A phenylalanine sits next to a tyrosine on one helix of the target, a PF08876 domain protein from Bacteriovoracales, offering two aromatic rings in a row.

Target sequence, possibly one domain of the protein: MTDERTSIILETSLQSFFYDELQSVNRKSSSPLPNETIFYSSLVMDKFIHAKEYFEVVEGKVREKTLGLKLLETHHLESRKRKVALQDIGDTALMLCGYFSDSVNEKIVDVKYYHDVGMSAYGQLNSLVTSFYDVQYFYKKLATQFNMLTRLIQIVQSSQSSNSSQDKQDAIYIINNAS

Starting 70-residue minibinder: MVKKLSDEEKEEIIEEGVNYLKLQIKRNGSNDPRTEDFVKILAKIVLDYYDVEDEAFSKELFDRLMEVVR

In silico complex, binder last:
């Protein structure tokens, strides 16, 4: 029975859950990441947990090489479309390296590949965005902190598996039926 | 292509951000001195997520989010 809780907390309830989990891990780190980085990552995790997005990421084993091709192809896009594409590439790589890293580590494809693609995508996105209330370096921070951020996401994913099987099953059920 | 949002759609986006921020403040209870910087990033992420380039709307969103943290 998930309908009443979901209705009260809005469509972004999983985002708040991921934010709290990431911050819990982040506060225990010897080098905590900035709050805005944690917030962005929680939005990305929520975005990719939808059943449709999850399916595309799981099938991405064949498309893993195409993510790099997508990155190269962005150079031909109009500025506005290029920003959207670069953000999607970076977000996809972040989730492949973080939350879905076990699925990606098939011994055929190196996680370092997605790490490099994600860092490059966010780095390029940073050079395309304009000043907005003095936050023009935000995506550069994402690129610089990419590796540490994927580690936090991995820890959150692992902790949920070991903390409570019932809570984990409930979260998986909600994620799989959100579409 | 520039997104043209109706006034109703704009209000829904603002309310979503406001409600999210209220929920985070209630859950975390943070009085971080960087609260304005956090609101700036939240606003930017929301605008990027909906692909919005309306400057007046951007200011409205930011102002409405700042009201929450005061």
């Amino acid at each position: 029975m998930t309908d009443e809780r979901t209705s009260i907390i809005l469509e972004t309830s999983l985002q708040s859950f991921f934010y709290d989990e990431l911050q819990s891990v982040n506060r225990k780190s010897s080098s905590p990441l900035p709050n805005e980085t944690i917030f962005y990552s929680s939005l990305v995790m929520d975005k990719f947990i939808h059943a449709k997005e999850y399916f595309e990421v799981v099938e991405g084993k064949v498309r893993e090489k195409t993510l790099g091709l997508k990155l190269l192809e962005t150079h031909h896009l109009e500025s506005r479309k290029r920003k959207v594409a670069l953000q999607d590439i970076g977000d996809t790589a972040l989730m492949l390296c973080g939350y879905f890293s076990d699925s990606v580590n098939e011994k055929i494809v190196d996680v370092k590949y997605y790490h490099d693609v994600g860092m490059s995508a966010y780095g390029q996105l940073n050079s395309l965005v304009t000043s907005f209330y003095d936050v023009q370096y935000f995506y550069k921070k994402l690129a610089t902190q990419f590796n540490m951020l994927t580690r936090l996401i991995q820890i959150v994913q692992s902790s949920q598996s070991s903390n409570s099987s019932q809570d984990k099953q409930d979260a998986i059920y909600i994620i799989n039926n959100a579409s | 292509m520039v997104k043209k949002l109706s006034d109703e759609e704009k209000e829904e986006i603002i309310e979503e951000g406001v409600n999210y921020l209220k929920l985070q403040i209630k859950r975390n209870g943070s009085n971080d001195p960087r609260t304005e910087d956090f609101v700036k990033i939240l606003a930017k992420i929301v605008l990027d997520y909906y692909d919005v380039e309306d400057e007046a709307f951007s200011k409205e969103l930011f102002d409405r989010l700042m009201e929450v943290v005061r």

All structures and effects on binding were computed with a model, not measured. Each trial was built on and compared with the reference, the best design up to that point. Mutations always refer to the binder.

Trial 1 introduced N19I in helix 1 and I41L, I45V and Y49K in helix 2. The starting design had no reliable placement, so the old residues had no assignable contacts. The variant was expected to be a stronger binder and became the reference. Leu41 lay against the target's Glu36, Phe39, Tyr40, Val135 and Phe138, Val45 met its Leu43, and Lys49 formed a salt bridge with its Glu11. Ile19 found no consistent partner. Nonpolar packing plausibly helped, but no single mutation could be credited.

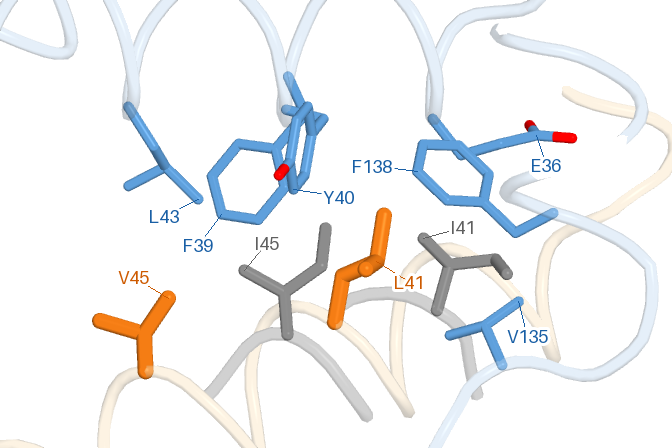
I41L and I45V near the target's Phe39, Tyr40 and Leu43, with old side chains gray, new ones orange and target residues blue. Dashes in these pictures mark polar contacts in a single prediction; some don't hold up in repeat predictions, and the text doesn't count them.

Trial 2 made L41T, replacing the leucine on that largely aromatic patch. By the model, binding became far less likely. No dependable pose remained, probably because threonine is too short and polar to cover the patch.

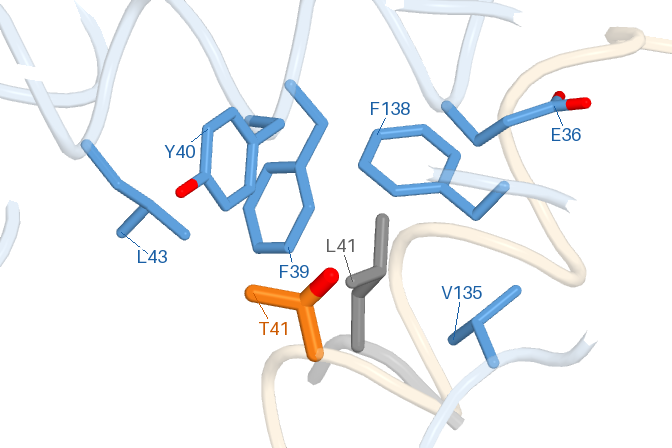
L41T overlaid on the earlier pose, near the target's Phe39, Tyr40 and Phe138.

Trial 3 combined E15P, R27Y, L42Q and S58L. Glu15 had no stable contact, Arg27 lay on the target's Ser16 and Tyr19 and paired with its Asp20, Leu42 touched its Phe39, and Ser58 its Tyr133. A much weaker binder was expected, and the model could not place it. A proline inside helix 1, the lost charge pair or the loss of a nonpolar contact could each have contributed.

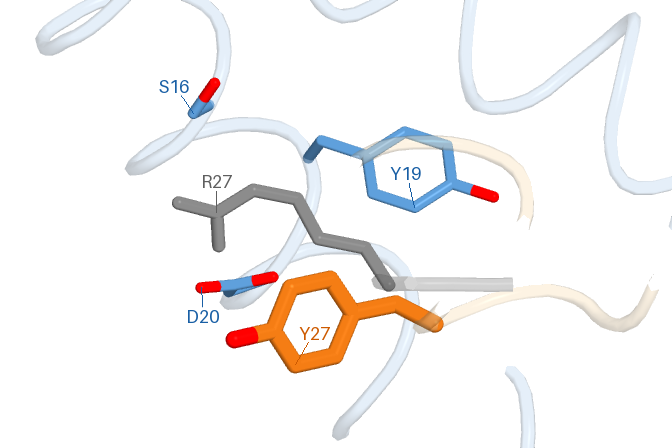
R27Y overlaid on the earlier pose, near the target's Ser16, Tyr19 and Asp20.

In trial 4, F38L replaced a helix 2 ring that rested on the target's Asn35, Glu36 and Phe39. The variant was far less likely to bind, by the model, and had no settled pose. Leucine is also hydrophobic, so the ring's size or flat shape probably mattered.

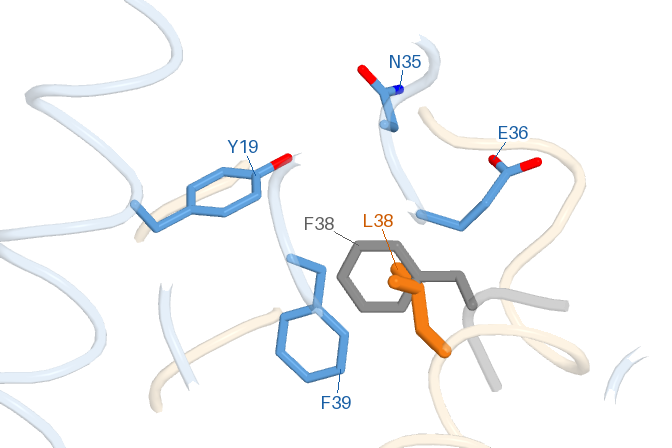
F38L beside the target's Asn35, Glu36 and Phe39.

Trial 5 tested L47Y, where the helix 2 leucine touched the target's Tyr133. This was expected to give a much weaker binder. The placement became uncertain, perhaps because the longer, rigid tyrosine did not fit against that target loop.

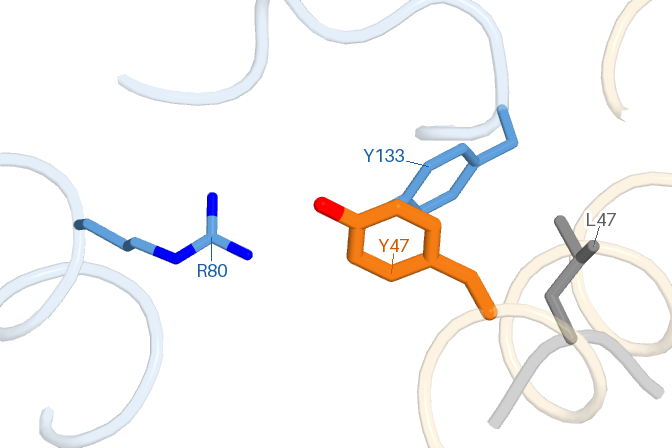
L47Y overlaid on the earlier pose, near the target's Arg80 and Tyr133.

Trial 6 made L41F, at the leucine covering the target's Glu36, Phe39, Tyr40, Val135 and Phe138. A much stronger binder was expected, and it became the reference. Phe41 kept those partners except Tyr40, and the pose shifted. The binder's Glu15 gained a salt bridge to the target's Arg5, while the binder's Gln24 lost hydrogen bonds to the target's Gln15 and Ser16. A ring probably suited the target's phenylalanines better than an aliphatic chain did, though the repositioning may also have helped.

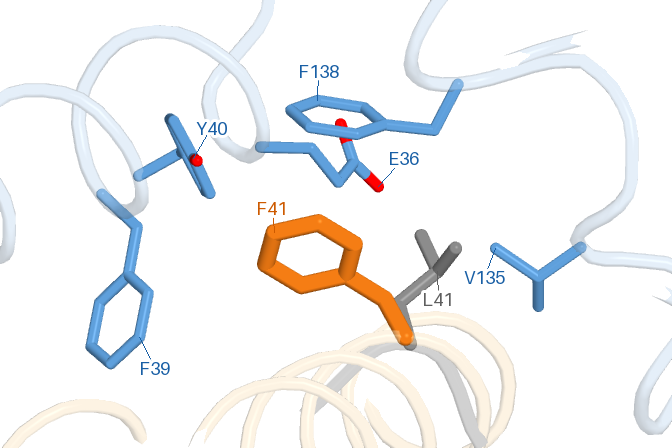
L41F near the target's Phe39 and Phe138, with the old binder overlaid on the new pose.

Trial 7 introduced L23R in helix 1, where leucine only grazed the target's Thr12 and Ser16. The model rated this variant more likely to bind, and it was carried forward as the reference. Arg23 packed against both residues and hydrogen bonded to the side chain and backbone of Thr12. A long hydrogen bond donor seemed better matched to this hydroxyl-bearing surface.

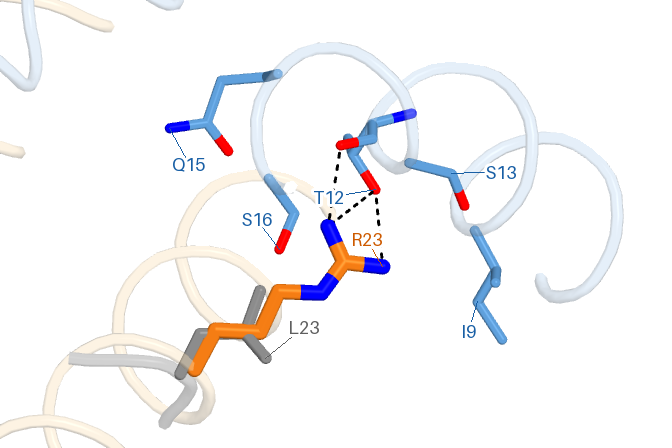
L23R beside the target's Thr12 and Ser16.

Trial 8 combined V2N, E15K, Y20V and F41L. Val2 brushed the target's Arg80, and Glu15 engaged its Arg5 and Ile8. Tyr20 spanned its Thr12, Gln15, Phe39 and Leu43, while Phe41 met its Glu36, Phe39 and Phe138. The result was expected to be a much weaker binder. In a shifted pose, Asn2 and Lys15 had no lasting contacts, Val20 moved toward the target's Leu10 and Glu11, and Leu41 exchanged the target's Phe39 for Tyr40. Charge reversal and the loss of the rings were plausible causes that this trial could not separate.

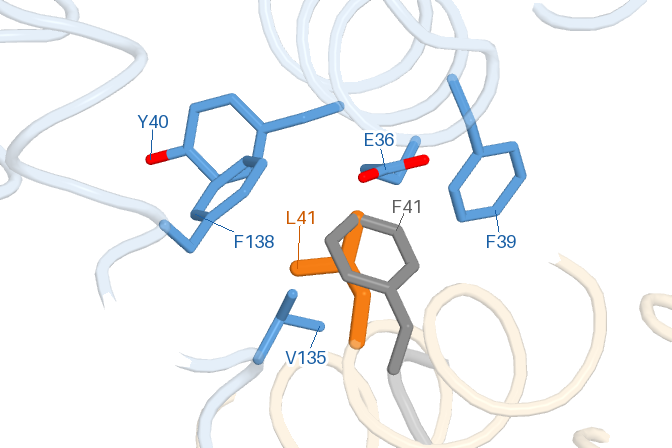
F41L near the target's Glu36, Phe39, Tyr40 and Phe138.

Trial 9 made E12M, removing a helix 1 glutamate close to the target's like-charged Glu4. Binding was far less likely, by the model, and no reliable pose emerged. Relieving repulsion would ordinarily help, so the contacts did not explain this result.

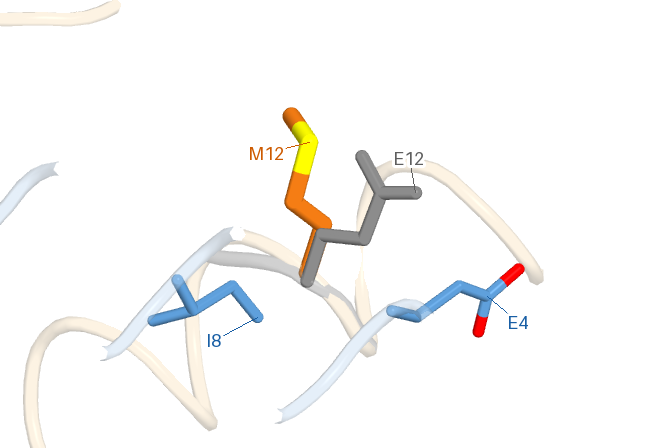
E12M overlaid on the earlier pose, near the target's Glu4 and Ile8.

In trial 10, Q24M replaced a helix 1 glutamine that hydrogen bonded to the target's Tyr19. The expectation was a much weaker binder, with no clear placement. Methionine has similar length but lacks the amide, which suggested that the polar contact mattered.

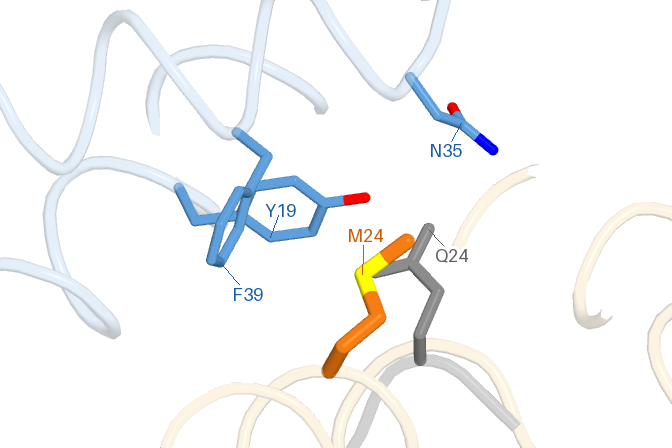
Q24M near the target's Tyr19, Asn35 and Phe39.

Trial 11 made F41L alone, at the ring touching the target's Glu36, Phe39 and Phe138. By the model, the variant was much less likely to bind. Leu41 kept these partners and added the target's Tyr40, but the pose moved and the binder's Glu15 lost its salt bridge. As in trial 6, phenylalanine seemed to seat the whole binder better, even though leucine reached more residues.

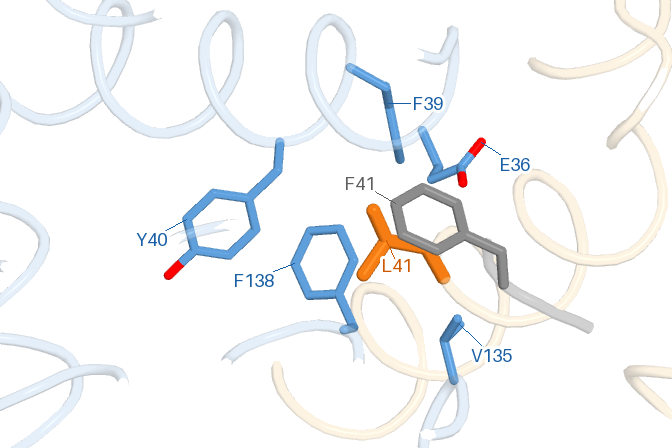
F41L among the target's Phe39, Tyr40, Val135 and Phe138.

Trial 12 tested K40Q, where the helix 2 lysine lay against the target's Tyr133. A far weaker binder was expected, and its position was unresolved. Lysine's reach or positive charge may have suited the aromatic ring.

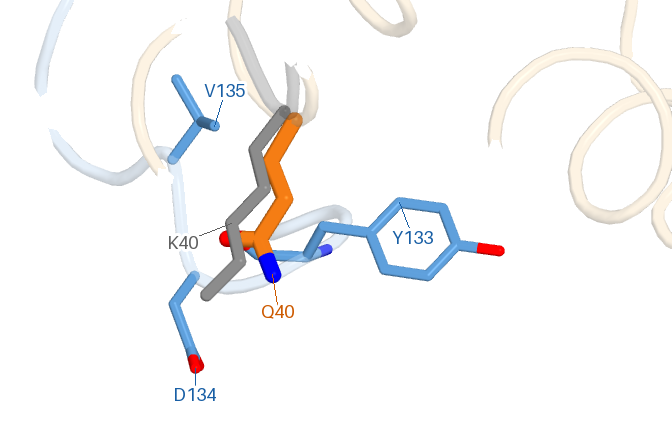
K40Q overlaid on the earlier pose, near the target's Tyr133 and Asp134.

Trial 13 introduced D48Y in helix 2, where aspartate formed a salt bridge with the target's Lys83 and a hydrogen bond with its Tyr139. The model judged binding far less likely. Tyr48 hydrogen bonded to the target's Gln87 and packed against it and Tyr139, but these contacts apparently did not make up for the lost charge pair.

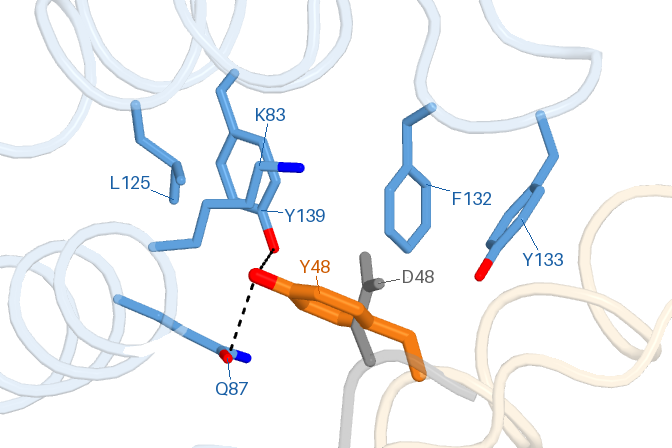
D48Y near the target's Lys83, Gln87 and Tyr139.

Trial 14 made F38D, at a ring that now touched only the target's Phe39. This variant was expected to be a much weaker binder and could not be placed reliably. As with leucine in trial 4, the aromatic contact was probably missed, and a carboxylate near the target's Glu36 may have added repulsion.

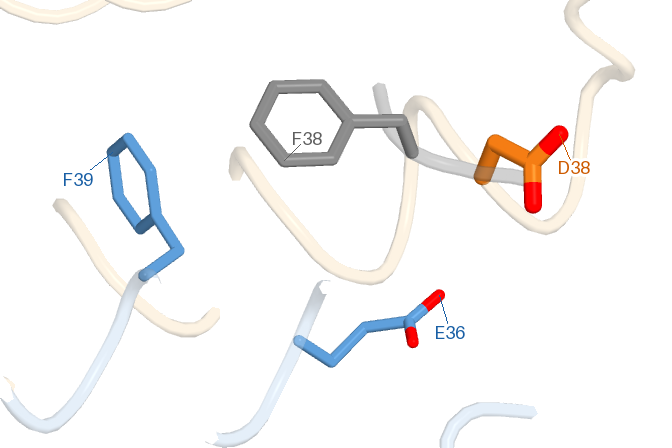
F38D overlaid on the earlier pose, near the target's Glu36 and Phe39.

In trial 15, Y20V alone replaced the helix 1 tyrosine spanning the target's Thr12, Gln15, Phe39 and Leu43. Binding became much less likely, by the model. The binder shifted, its Glu15 lost the salt bridge, and Val20 met the target's Leu10, Glu11 and Phe39. Valine was probably too small to bridge the target helices as tyrosine had.

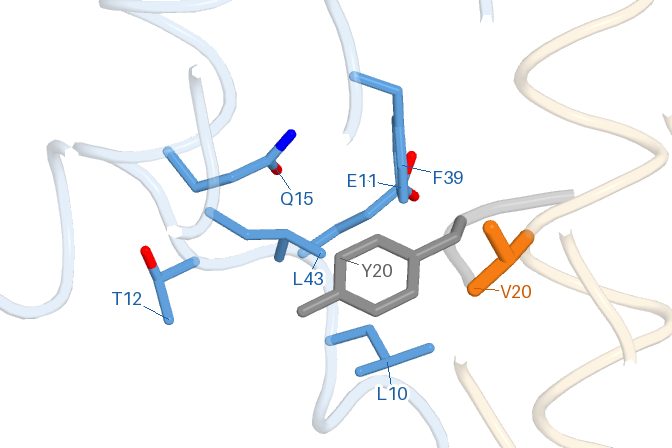
Y20V near the target's Thr12, Gln15, Phe39 and Leu43.

Trial 16 tested K40M, at the lysine lying on the target's Tyr133. The variant was expected to be a far weaker binder. Met40 kept that contact, yet the binder's Glu15 and Glu16 lost theirs in helix 1. With both neutral replacements faring poorly, charge may have mattered, although the contacts offered no direct explanation.

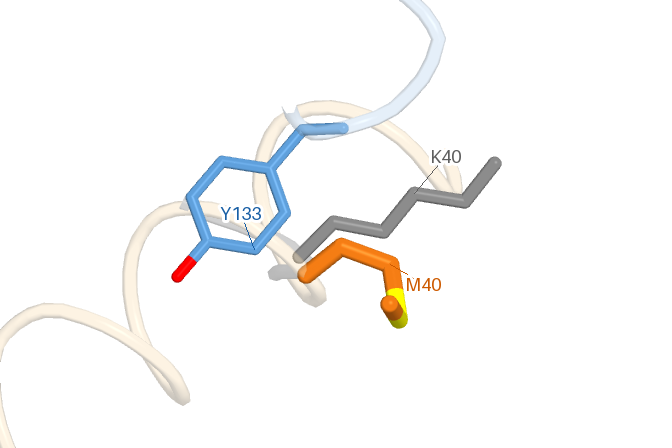
K40M beside the target's Tyr133, with the old binder overlaid on the new pose.

Trial 17 made R27L. The helix 1 arginine hydrogen bonded to the side chain and backbone of the target's Ser16, lay on its Tyr19 and paired with its Asp20. By the model, the variant was far less likely to bind, and it had no dependable pose. Leucine, like the tyrosine in trial 3, lacked the charged group that probably held this polar cluster.

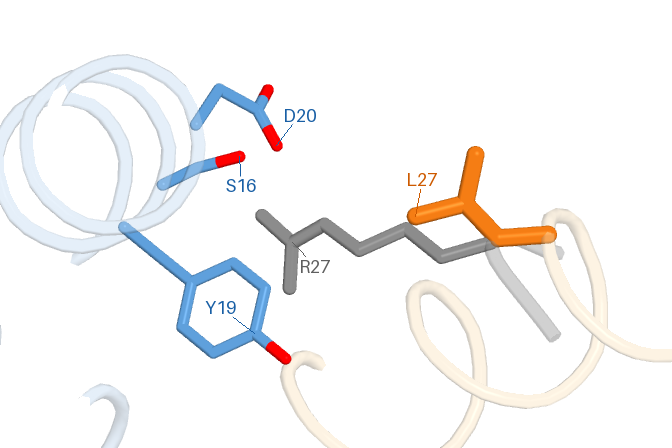
R27L overlaid on the earlier pose, near the target's Ser16, Tyr19 and Asp20.

The best design overall came from trial 7 and carried N19I, L23R, I41F, I45V and Y49K. It had a confidently modelled interface and was expected to be a much stronger binder than the start.

Final sequence: MVKKLSDEEKEEIIEEGVIYLKRQIKRNGSNDPRTEDFVKFLAKVVLDKYDVEDEAFSKELFDRLMEVVR

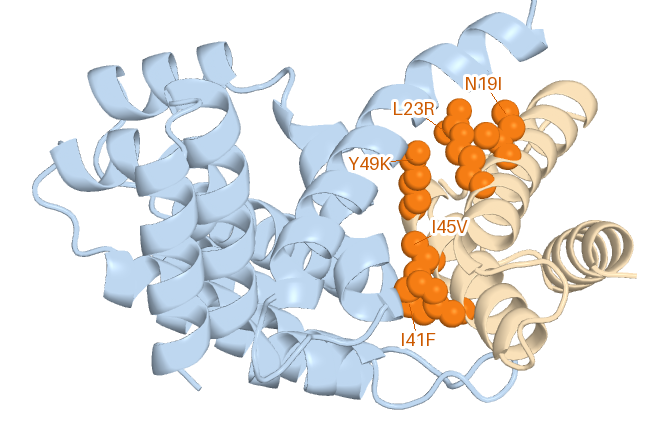
The final complex, with the target pale blue, the binder pale orange and side chains that differ from the start as orange spheres.

For this target, the predictions favored an aromatic core around its Phe39, supplied by the binder's Tyr20, Phe38 and Phe41, with Phe41 also reaching the target's Phe138. Beside that core they favored polar side chains on binder helix 1: Arg23 for the target's Thr12, Gln24 for its Tyr19, and Arg27 for its Ser16 and Asp20. On helix 2 they favored Asp48 facing the target's Lys83 and Tyr139, with Lys40 and Leu47 against the loop bearing its Phe132 and Tyr133.

The predictions argued against shrinking the core rings, enlarging Leu47, or exchanging these polar and charged residues for the hydrophobic or neutral ones tried. That included the binder's Glu12, despite its like-charged neighbor on the target.